# Editing a minibinder against an HxlR family regulator

The target was a putative HxlR family transcriptional regulator from the TACK group.

Target sequence: MAKSNRAICLCPLEGVIDIISKKWALLIVNEIGNHGRIRYNDLMKEIQAISPKTLADTLKELVKYNLVKREAFNEIPPRVDYTLTKDGEELRKSIIPILQWALSKKGTVIAHCSCSI

Starting binder: SREALRRAERILRRHARLFDEYGDDFDEEIFALVYSNFDEDALEIAEELGDPELAERIRRRSAEIFAASRSYRERREAARGLIRELLEEIERRQ

Predicted complex (target, then binder):
Amino acid sequence: MAKSNRAICLCPLEGVIDIISKKWALLIVNEIGNHGRIRYNDLMKEIQAISPKTLADTLKELVKYNLVKREAFNEIPPRVDYTLTKDGEELRKSIIPILQWALSKKGTVIAHCSCSI
Amino acid sequence: SREALRRAERILRRHARLFDEYGDDFDEEIFALVYSNFDEDALEIAEELGDPELAERIRRRSAEIFAASRSYRERREAARGLIRELLEEIERRQ
């Protein structure tokens, strides 16, 4: 086990790696954070390349890992809103440096982005 | 108009395919999410067509689909039926 301040043990990624390694998971977390509160249909509009099934399945996984909170209201059909949990907000803040790095590579083979930030 | 009907058909076909793609993986939580997306699109279609009677029918069918006495399987079957009915109606109007 590494004890140096410069050496970071990757064991804390165990568990979360199953969700954050999915193609769309971090983008979905970021988009929910950008809006504060958002519905499935609005996420579909913001993430144009994702299929409806993939978005729905990934949201369910994000809720399972307690990164996203699902709130269903008594309407017909039920209205469902998505927000970030405290852990989800912390995750989102942790990916900002990666997003900023990727934006600095916009227009290269490393980074392709259809959304403006 | 004809362009509106074609767009409506594409949207309805997409929803019908989504039901098929889930198959046996269609649990109640995912179903509620998928149906909410369909319901919103279907009501927008009715508005674009200027058809308030269609919009009222969709609202009534949604209330029936989510009636407290219905089981999840009954809701899913009824929702699939509504999608099929609307797709057939849009095709007939073309």

All structures and binding outcomes here were predicted from computer-built interfaces, not measured.

## p.Glu21Gln/p.Asp27Trp

In the model, p.Glu21Gln/p.Asp27Trp appeared to leave the binder worse at binding, so the starting design stayed. The edits removed negative charges from the binder's helix 1 and the following loop. Neither sequence could be placed reliably on the target, so contacts offered no explanation.

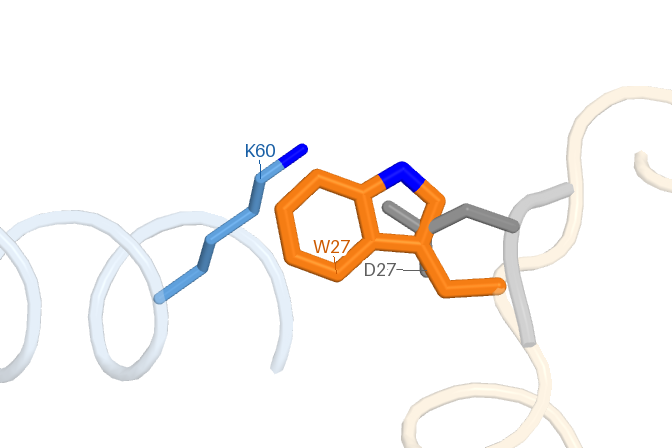
Binder edit p.Asp27Trp and target Lys60, with the old side chain gray, the new one orange and the target blue. Dashes in these pictures mark polar contacts in a single prediction; only those that persist from model to model count as bonds in the text.

## p.Glu29Asn/p.Ala63Glu

The complex bearing p.Glu29Asn/p.Ala63Glu was predicted to be looser than the starting one, and both edits were dropped. Binder helix 2 lost an acid and helix 3 gained one, but the binding mode remained uncertain, as did the cause.

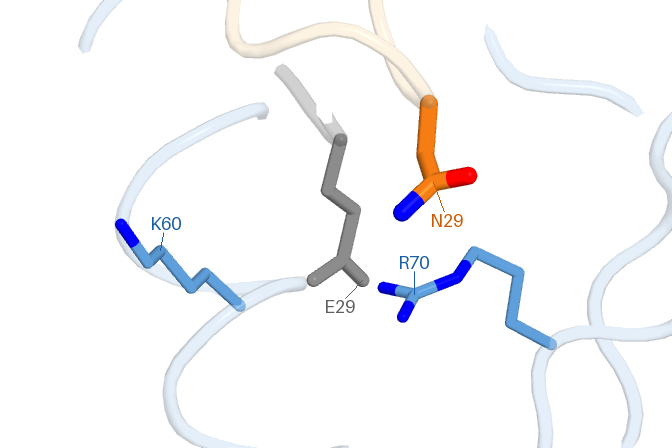
Binder edit p.Glu29Asn with target Lys60 and Arg70.

## p.Asn37Phe/p.Asp39Glu

The sequence containing p.Asn37Phe/p.Asp39Glu was computed to bind more loosely than the start and was set aside. An aromatic ring and a longer acid on binder helix 2 still gave no dependable complex to interpret.

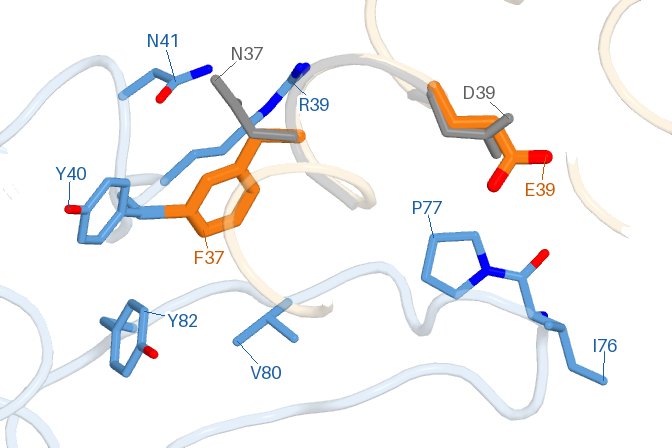
Binder edits p.Asn37Phe/p.Asp39Glu with target Tyr40, Asn41 and Pro77, the old binder superimposed on the new pose.

## p.Leu18Glu/p.Asp39Tyr

Predicted binding strength for p.Leu18Glu/p.Asp39Tyr was far higher than for the start, making this the best design so far. The binder now took up a well-defined position. Its Glu18, in helix 1, lay against target Pro52 and hydrogen-bonded to the backbone of target Lys53, while its Tyr39, in helix 2, rested on target Pro77. Aromatic rings pair well with proline, and glutamate offers both a carbon stem for packing and a polar tip, so either edit could have driven the gain.

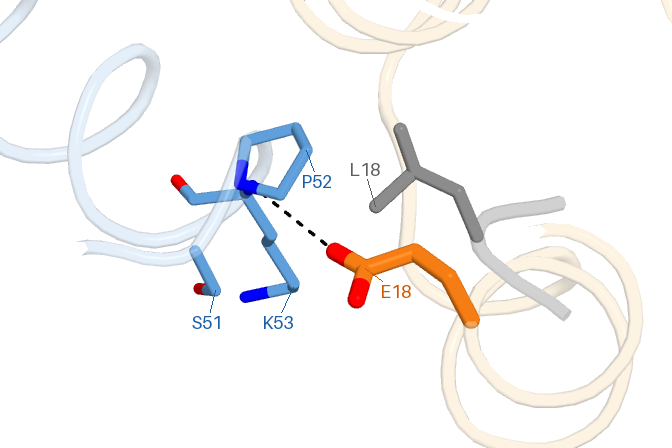
Binder edit p.Leu18Glu with target Ser51, Pro52 and Lys53.

## p.Glu3Arg/p.Ile30Val

For modelled binding, p.Glu3Arg/p.Ile30Val was beneficial, and both edits were carried forward. Binder position 3, in helix 1, had no lasting target contact before or after. In helix 2, Val30 kept isoleucine's contact with target Ala56, and binder Val34 gained one with target Lys53. The smaller side chain may have let the helix settle better, though it was not tested alone.

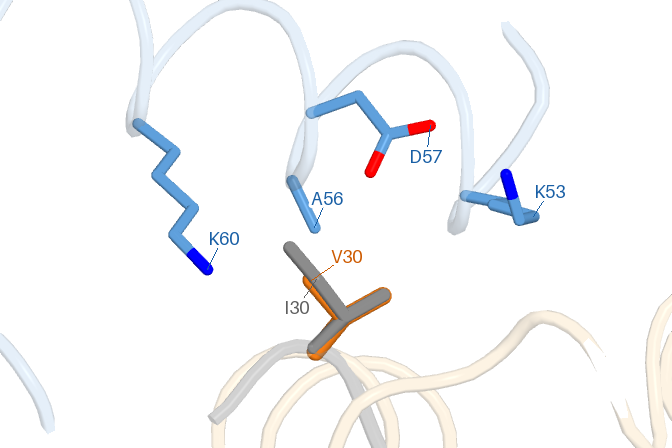
Binder edit p.Ile30Val with target Lys53 and Ala56.

## p.Val30Arg/p.Leu33Glu

Carrying p.Val30Arg/p.Leu33Glu, the binder was expected to be far weaker than the best design so far. Binder Val30 had covered target Ala56, and binder Leu33 had nestled among target Tyr40, Ala56 and Val80. The variant no longer docked convincingly, plausibly because burying charges on this largely nonpolar patch was costly.

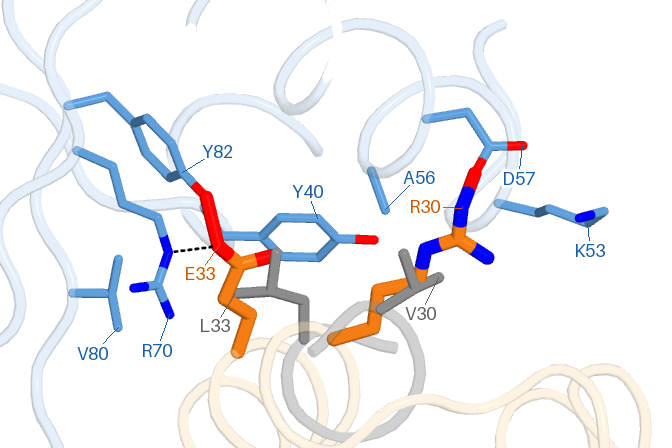
Binder edits p.Val30Arg/p.Leu33Glu with target Tyr40, Ala56 and Val80.

## p.Leu33Ile/p.Tyr35Thr

In the model, p.Leu33Ile/p.Tyr35Thr appeared to leave the binder much worse at binding, and it was discarded. No reliable complex remained. Isoleucine branches closer to the backbone than leucine and may have fitted poorly among target Tyr40, Ala56 and Val80, while threonine removed the ring that binder Tyr35 had laid on target Pro77.

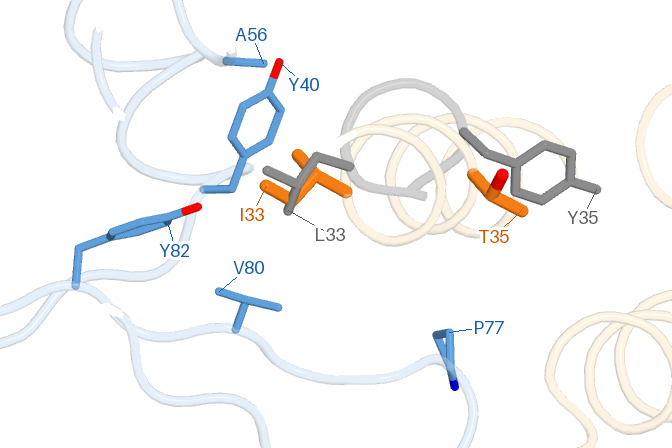
Binder edits p.Leu33Ile/p.Tyr35Thr with target Tyr40, Ala56, Pro77 and Val80.

## p.Phe26Met/p.Asp41Asn

The complex bearing p.Phe26Met/p.Asp41Asn was predicted to be tighter, and this variant became the best design so far. In the binder's loop, Met26 leaned on target Lys53 as phenylalanine had, its flexible chain perhaps following the lysine's stem more easily. Binder position 41, in helix 2, lost a charge but made no persistent target contact in either form. The contacts did not reveal which edit helped.

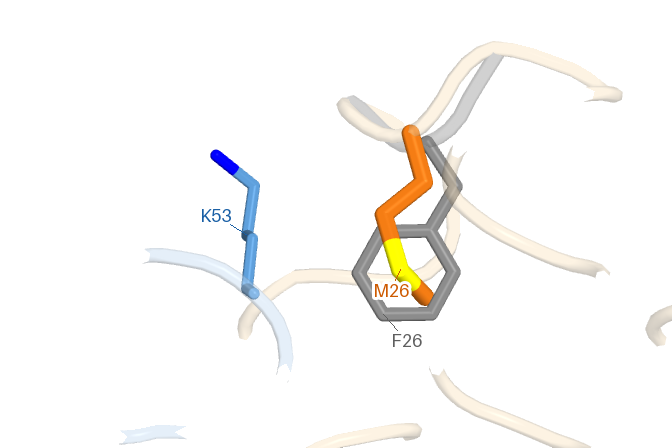
Binder edit p.Phe26Met with target Lys53.

## p.Asp25Met/p.Asp27Gln

The sequence containing p.Asp25Met/p.Asp27Gln was computed to bind more loosely than the best design so far. Binder Asp25 had only grazed target Lys53, and methionine found no stable partner. Binder Asp27 had formed a salt bridge with target Lys60, which glutamine reduced to a hydrogen bond. Removing acids near these lysines probably cost electrostatic attraction.

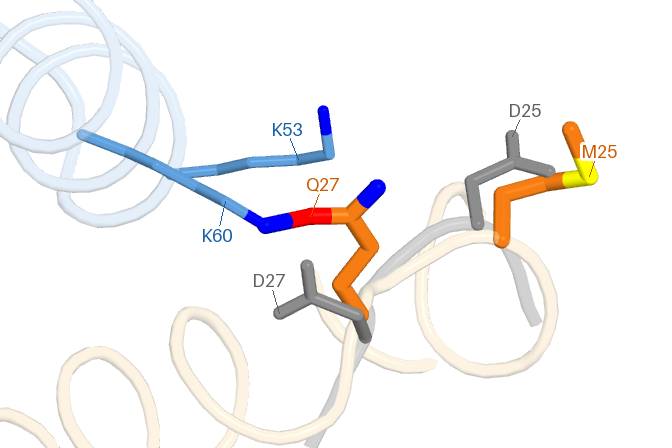
Binder edits p.Asp25Met/p.Asp27Gln with target Lys53 and Lys60.

## p.Leu33Ile/p.Phe66Met

Predicted binding strength for p.Leu33Ile/p.Phe66Met was far lower than for the best design so far. Binder Phe66, in helix 3, had covered target Ile76, Pro77 and Pro78, but the variant had no trustworthy placement. A second collapse with isoleucine at binder position 33 suggested that leucine's shape mattered, although each variant had also lost an interface ring.

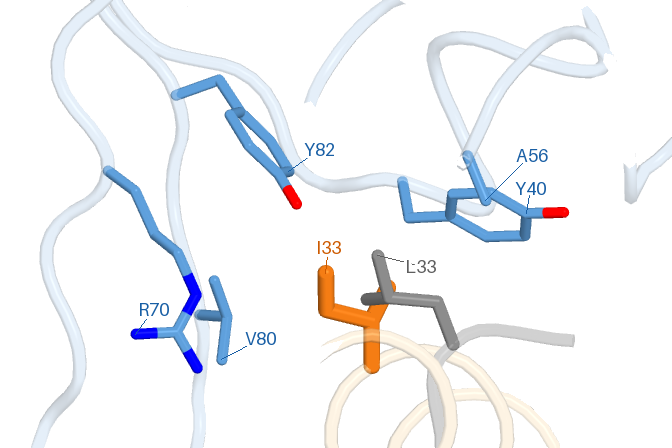
Binder edit p.Leu33Ile with target Tyr40, Ala56 and Val80.

## p.Glu18Arg/p.Val30Phe

For modelled binding, p.Glu18Arg/p.Val30Phe was strongly detrimental and was not kept. Binder Arg18 still met target Pro52, and binder Phe30 spread beyond target Ala56 to Pro52 and Lys53. Although binder Ser36 gained a hydrogen bond to target Asn41, binder Met26, Leu33 and Val34 lost their contacts with target Lys53, Ala56 and Pro52, respectively. The ring may have crowded out its neighbours, and arginine may have been unwelcome near target Lys53.

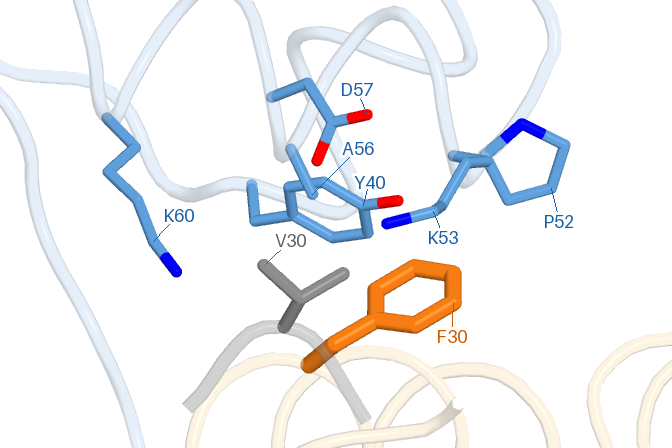
Binder edit p.Val30Phe with target Pro52, Lys53 and Ala56.

## p.Ala63Ser/p.Phe66Tyr

Carrying p.Ala63Ser/p.Phe66Tyr, the binder was expected to be about as strong as the best design so far, which stayed in place. Binder Ser63, like alanine, only brushed target Ile76. Binder Tyr66 preserved the packing against target Ile76, Pro77 and Pro78, suggesting room for a hydroxyl on the ring.

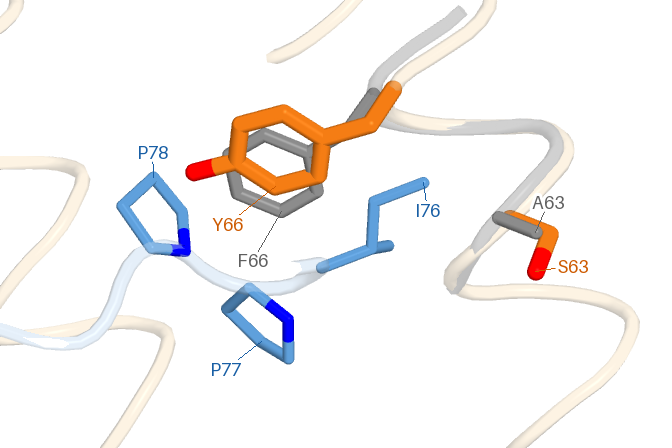
Binder edits p.Ala63Ser/p.Phe66Tyr with target Ile76, Pro77 and Pro78.

## p.Glu18Pro/p.Val34Asp

In the model, p.Glu18Pro/p.Val34Asp appeared to make binding much worse, and it was rejected. Binder position 18 let go of target Pro52. Binder Val34 had sat against target Pro52 and Lys53, whereas aspartate merely skimmed target Tyr40 and Pro52. Binder Met26 also left target Lys53, and binder Val30 and Leu33 left target Ala56. Proline could have distorted helix 1, and aspartate was probably a poor substitute for nonpolar packing.

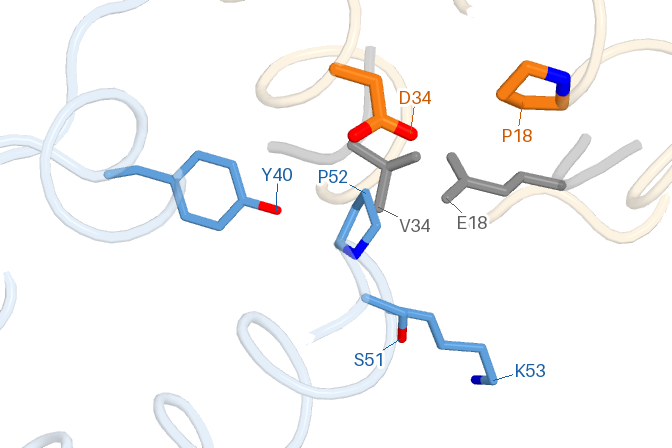
Binder edits p.Glu18Pro/p.Val34Asp with target Tyr40, Pro52 and Lys53.

## p.Tyr39Phe/p.Ala63Asn

The complex bearing p.Tyr39Phe/p.Ala63Asn was predicted to be about as tight as with the best design so far, and neither edit was adopted. Binder Phe39 rested on target Pro77 as tyrosine had, so the hydroxyl seemed dispensable. Binder position 63 again stayed at the fringe of target Ile76.

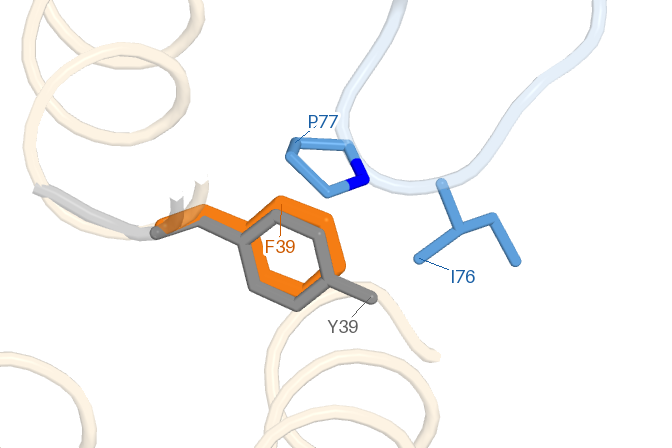
Binder edit p.Tyr39Phe with target Ile76 and Pro77.

## p.Asp27Glu/p.Glu29Ala

The sequence containing p.Asp27Glu/p.Glu29Ala was computed to bind more loosely and was dropped. Binder Glu27 kept the salt bridge to target Lys60 and added packing against it. Alanine at binder position 29, however, gave up both packing and a salt bridge with target Arg70, the likelier source of the loss.

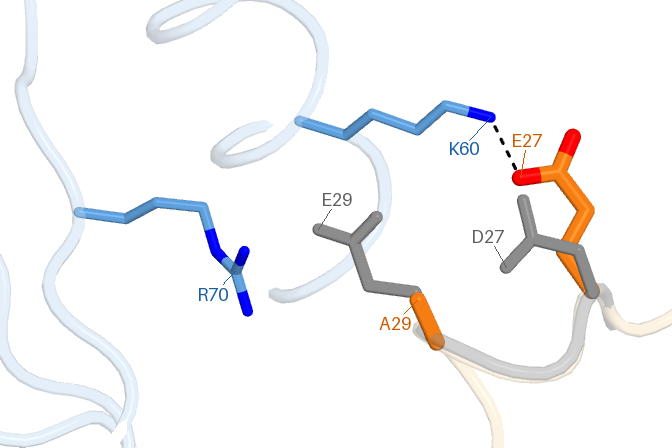
Binder edits p.Asp27Glu/p.Glu29Ala with target Lys60 and Arg70.

## p.Asp27Glu/p.Leu33Phe

Predicted binding strength for p.Asp27Glu/p.Leu33Phe fell far below that of the best design so far, and the binder's placement became uncertain. Since binder Glu27 had reached target Lys60 in the previous variant, suspicion fell on binder Phe33, perhaps too bulky for the space among target Tyr40, Ala56 and Val80.

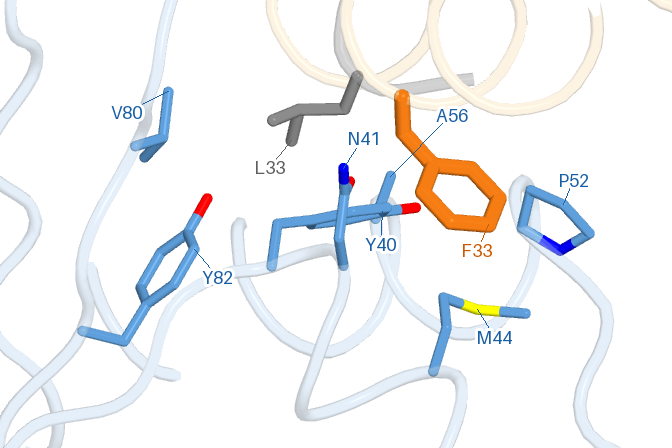
Binder edit p.Leu33Phe with target Tyr40, Ala56 and Val80.

## p.Glu18Gln/p.Val34Leu

For modelled binding, p.Glu18Gln/p.Val34Leu was severely detrimental and was not retained. Binder Gln18 stayed on target Pro52, but binder Leu34 traded valine's packing against target Pro52 and Lys53 for glancing contact with Tyr40 and Pro52. Binder Ser36 gained a hydrogen bond to target Asn41, and binder Ala63 settled against target Ile76. Meanwhile, binder Met26 and Ala32 left target Lys53 and Pro78, and binder Glu29 lost its salt bridge to target Arg70. The longer leucine may have shifted the binder, though the lost charge could also have mattered.

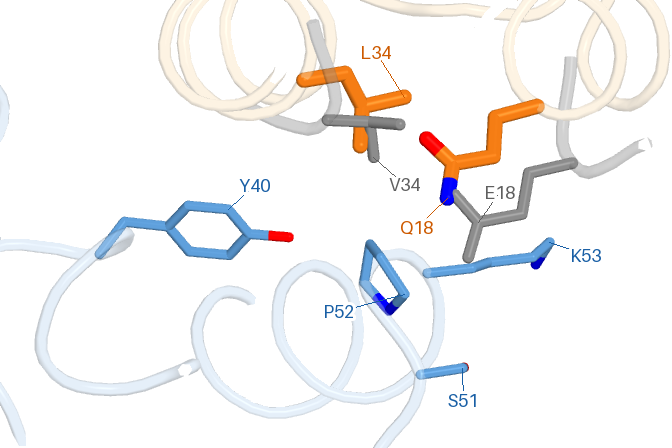
Binder edits p.Glu18Gln/p.Val34Leu with target Tyr40, Pro52 and Lys53.

## p.Glu18Lys/p.Glu40Lys

Carrying p.Glu18Lys/p.Glu40Lys, the binder was expected to be far weaker than the best design so far, with no clear binding mode. Binder Glu40, in helix 2, had formed salt bridges with target Arg39 and Lys45 while packing against and hydrogen-bonding to target Asn41. Lysine there probably introduced repulsion, as it may have at binder position 18, near target Lys53.

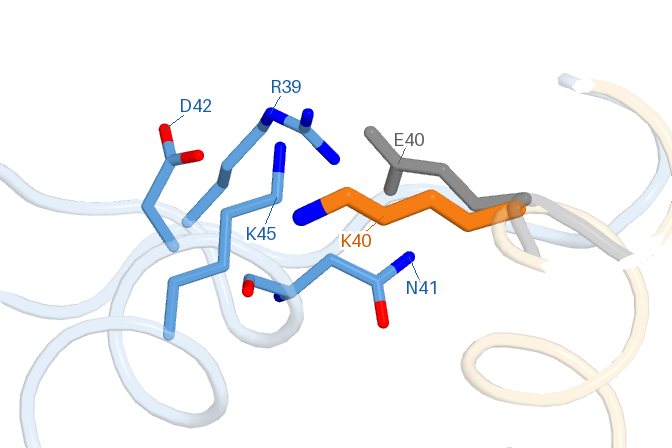
Binder edit p.Glu40Lys with target Arg39, Asn41 and Lys45, the variant superimposed on the earlier design's pose.

## The final design and what the target wants

The overall best design carried p.Glu3Arg/p.Leu18Glu/p.Phe26Met/p.Ile30Val/p.Asp39Tyr/p.Asp41Asn. It had a confidently modelled interface and was predicted to bind far better than the start.

Final binder: SRRALRRAERILRRHAREFDEYGDDMDEEVFALVYSNFYENALEIAEELGDPELAERIRRRSAEIFAASRSYRERREAARGLIRELLEEIERRQ

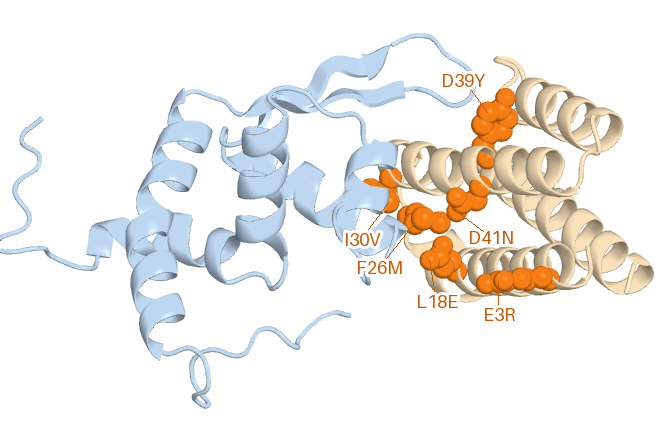
The final complex, with the target pale blue, the binder pale orange and side chains that differ from the start as orange spheres.

The predictions favored a closely fitted nonpolar face on binder helix 2: Leu33 among target Tyr40, Ala56 and Val80, Val30 on target Ala56, and Val34 on target Pro52 and Lys53. Binder Glu18, Tyr22 and Met26 also lay against that proline and lysine. At the target's Ile76 to Pro78 loop, they favored rings at binder positions 35, 39 and 66, with phenylalanine or tyrosine apparently serving at the last two.

Around this core, they favored acids facing the target's basic residues: binder Asp27 with target Lys60, binder Glu29 with target Arg70, binder Glu40 with target Arg39 and Lys45, and binder Glu44 with that same lysine.

Because edits came in pairs, individual blame remained an inference. Still, the predictions argued against removing the binder's acids at 18, 27, 29 or 40, adding bulk or charge at 30 or 34, and replacing Leu33, even with isoleucine.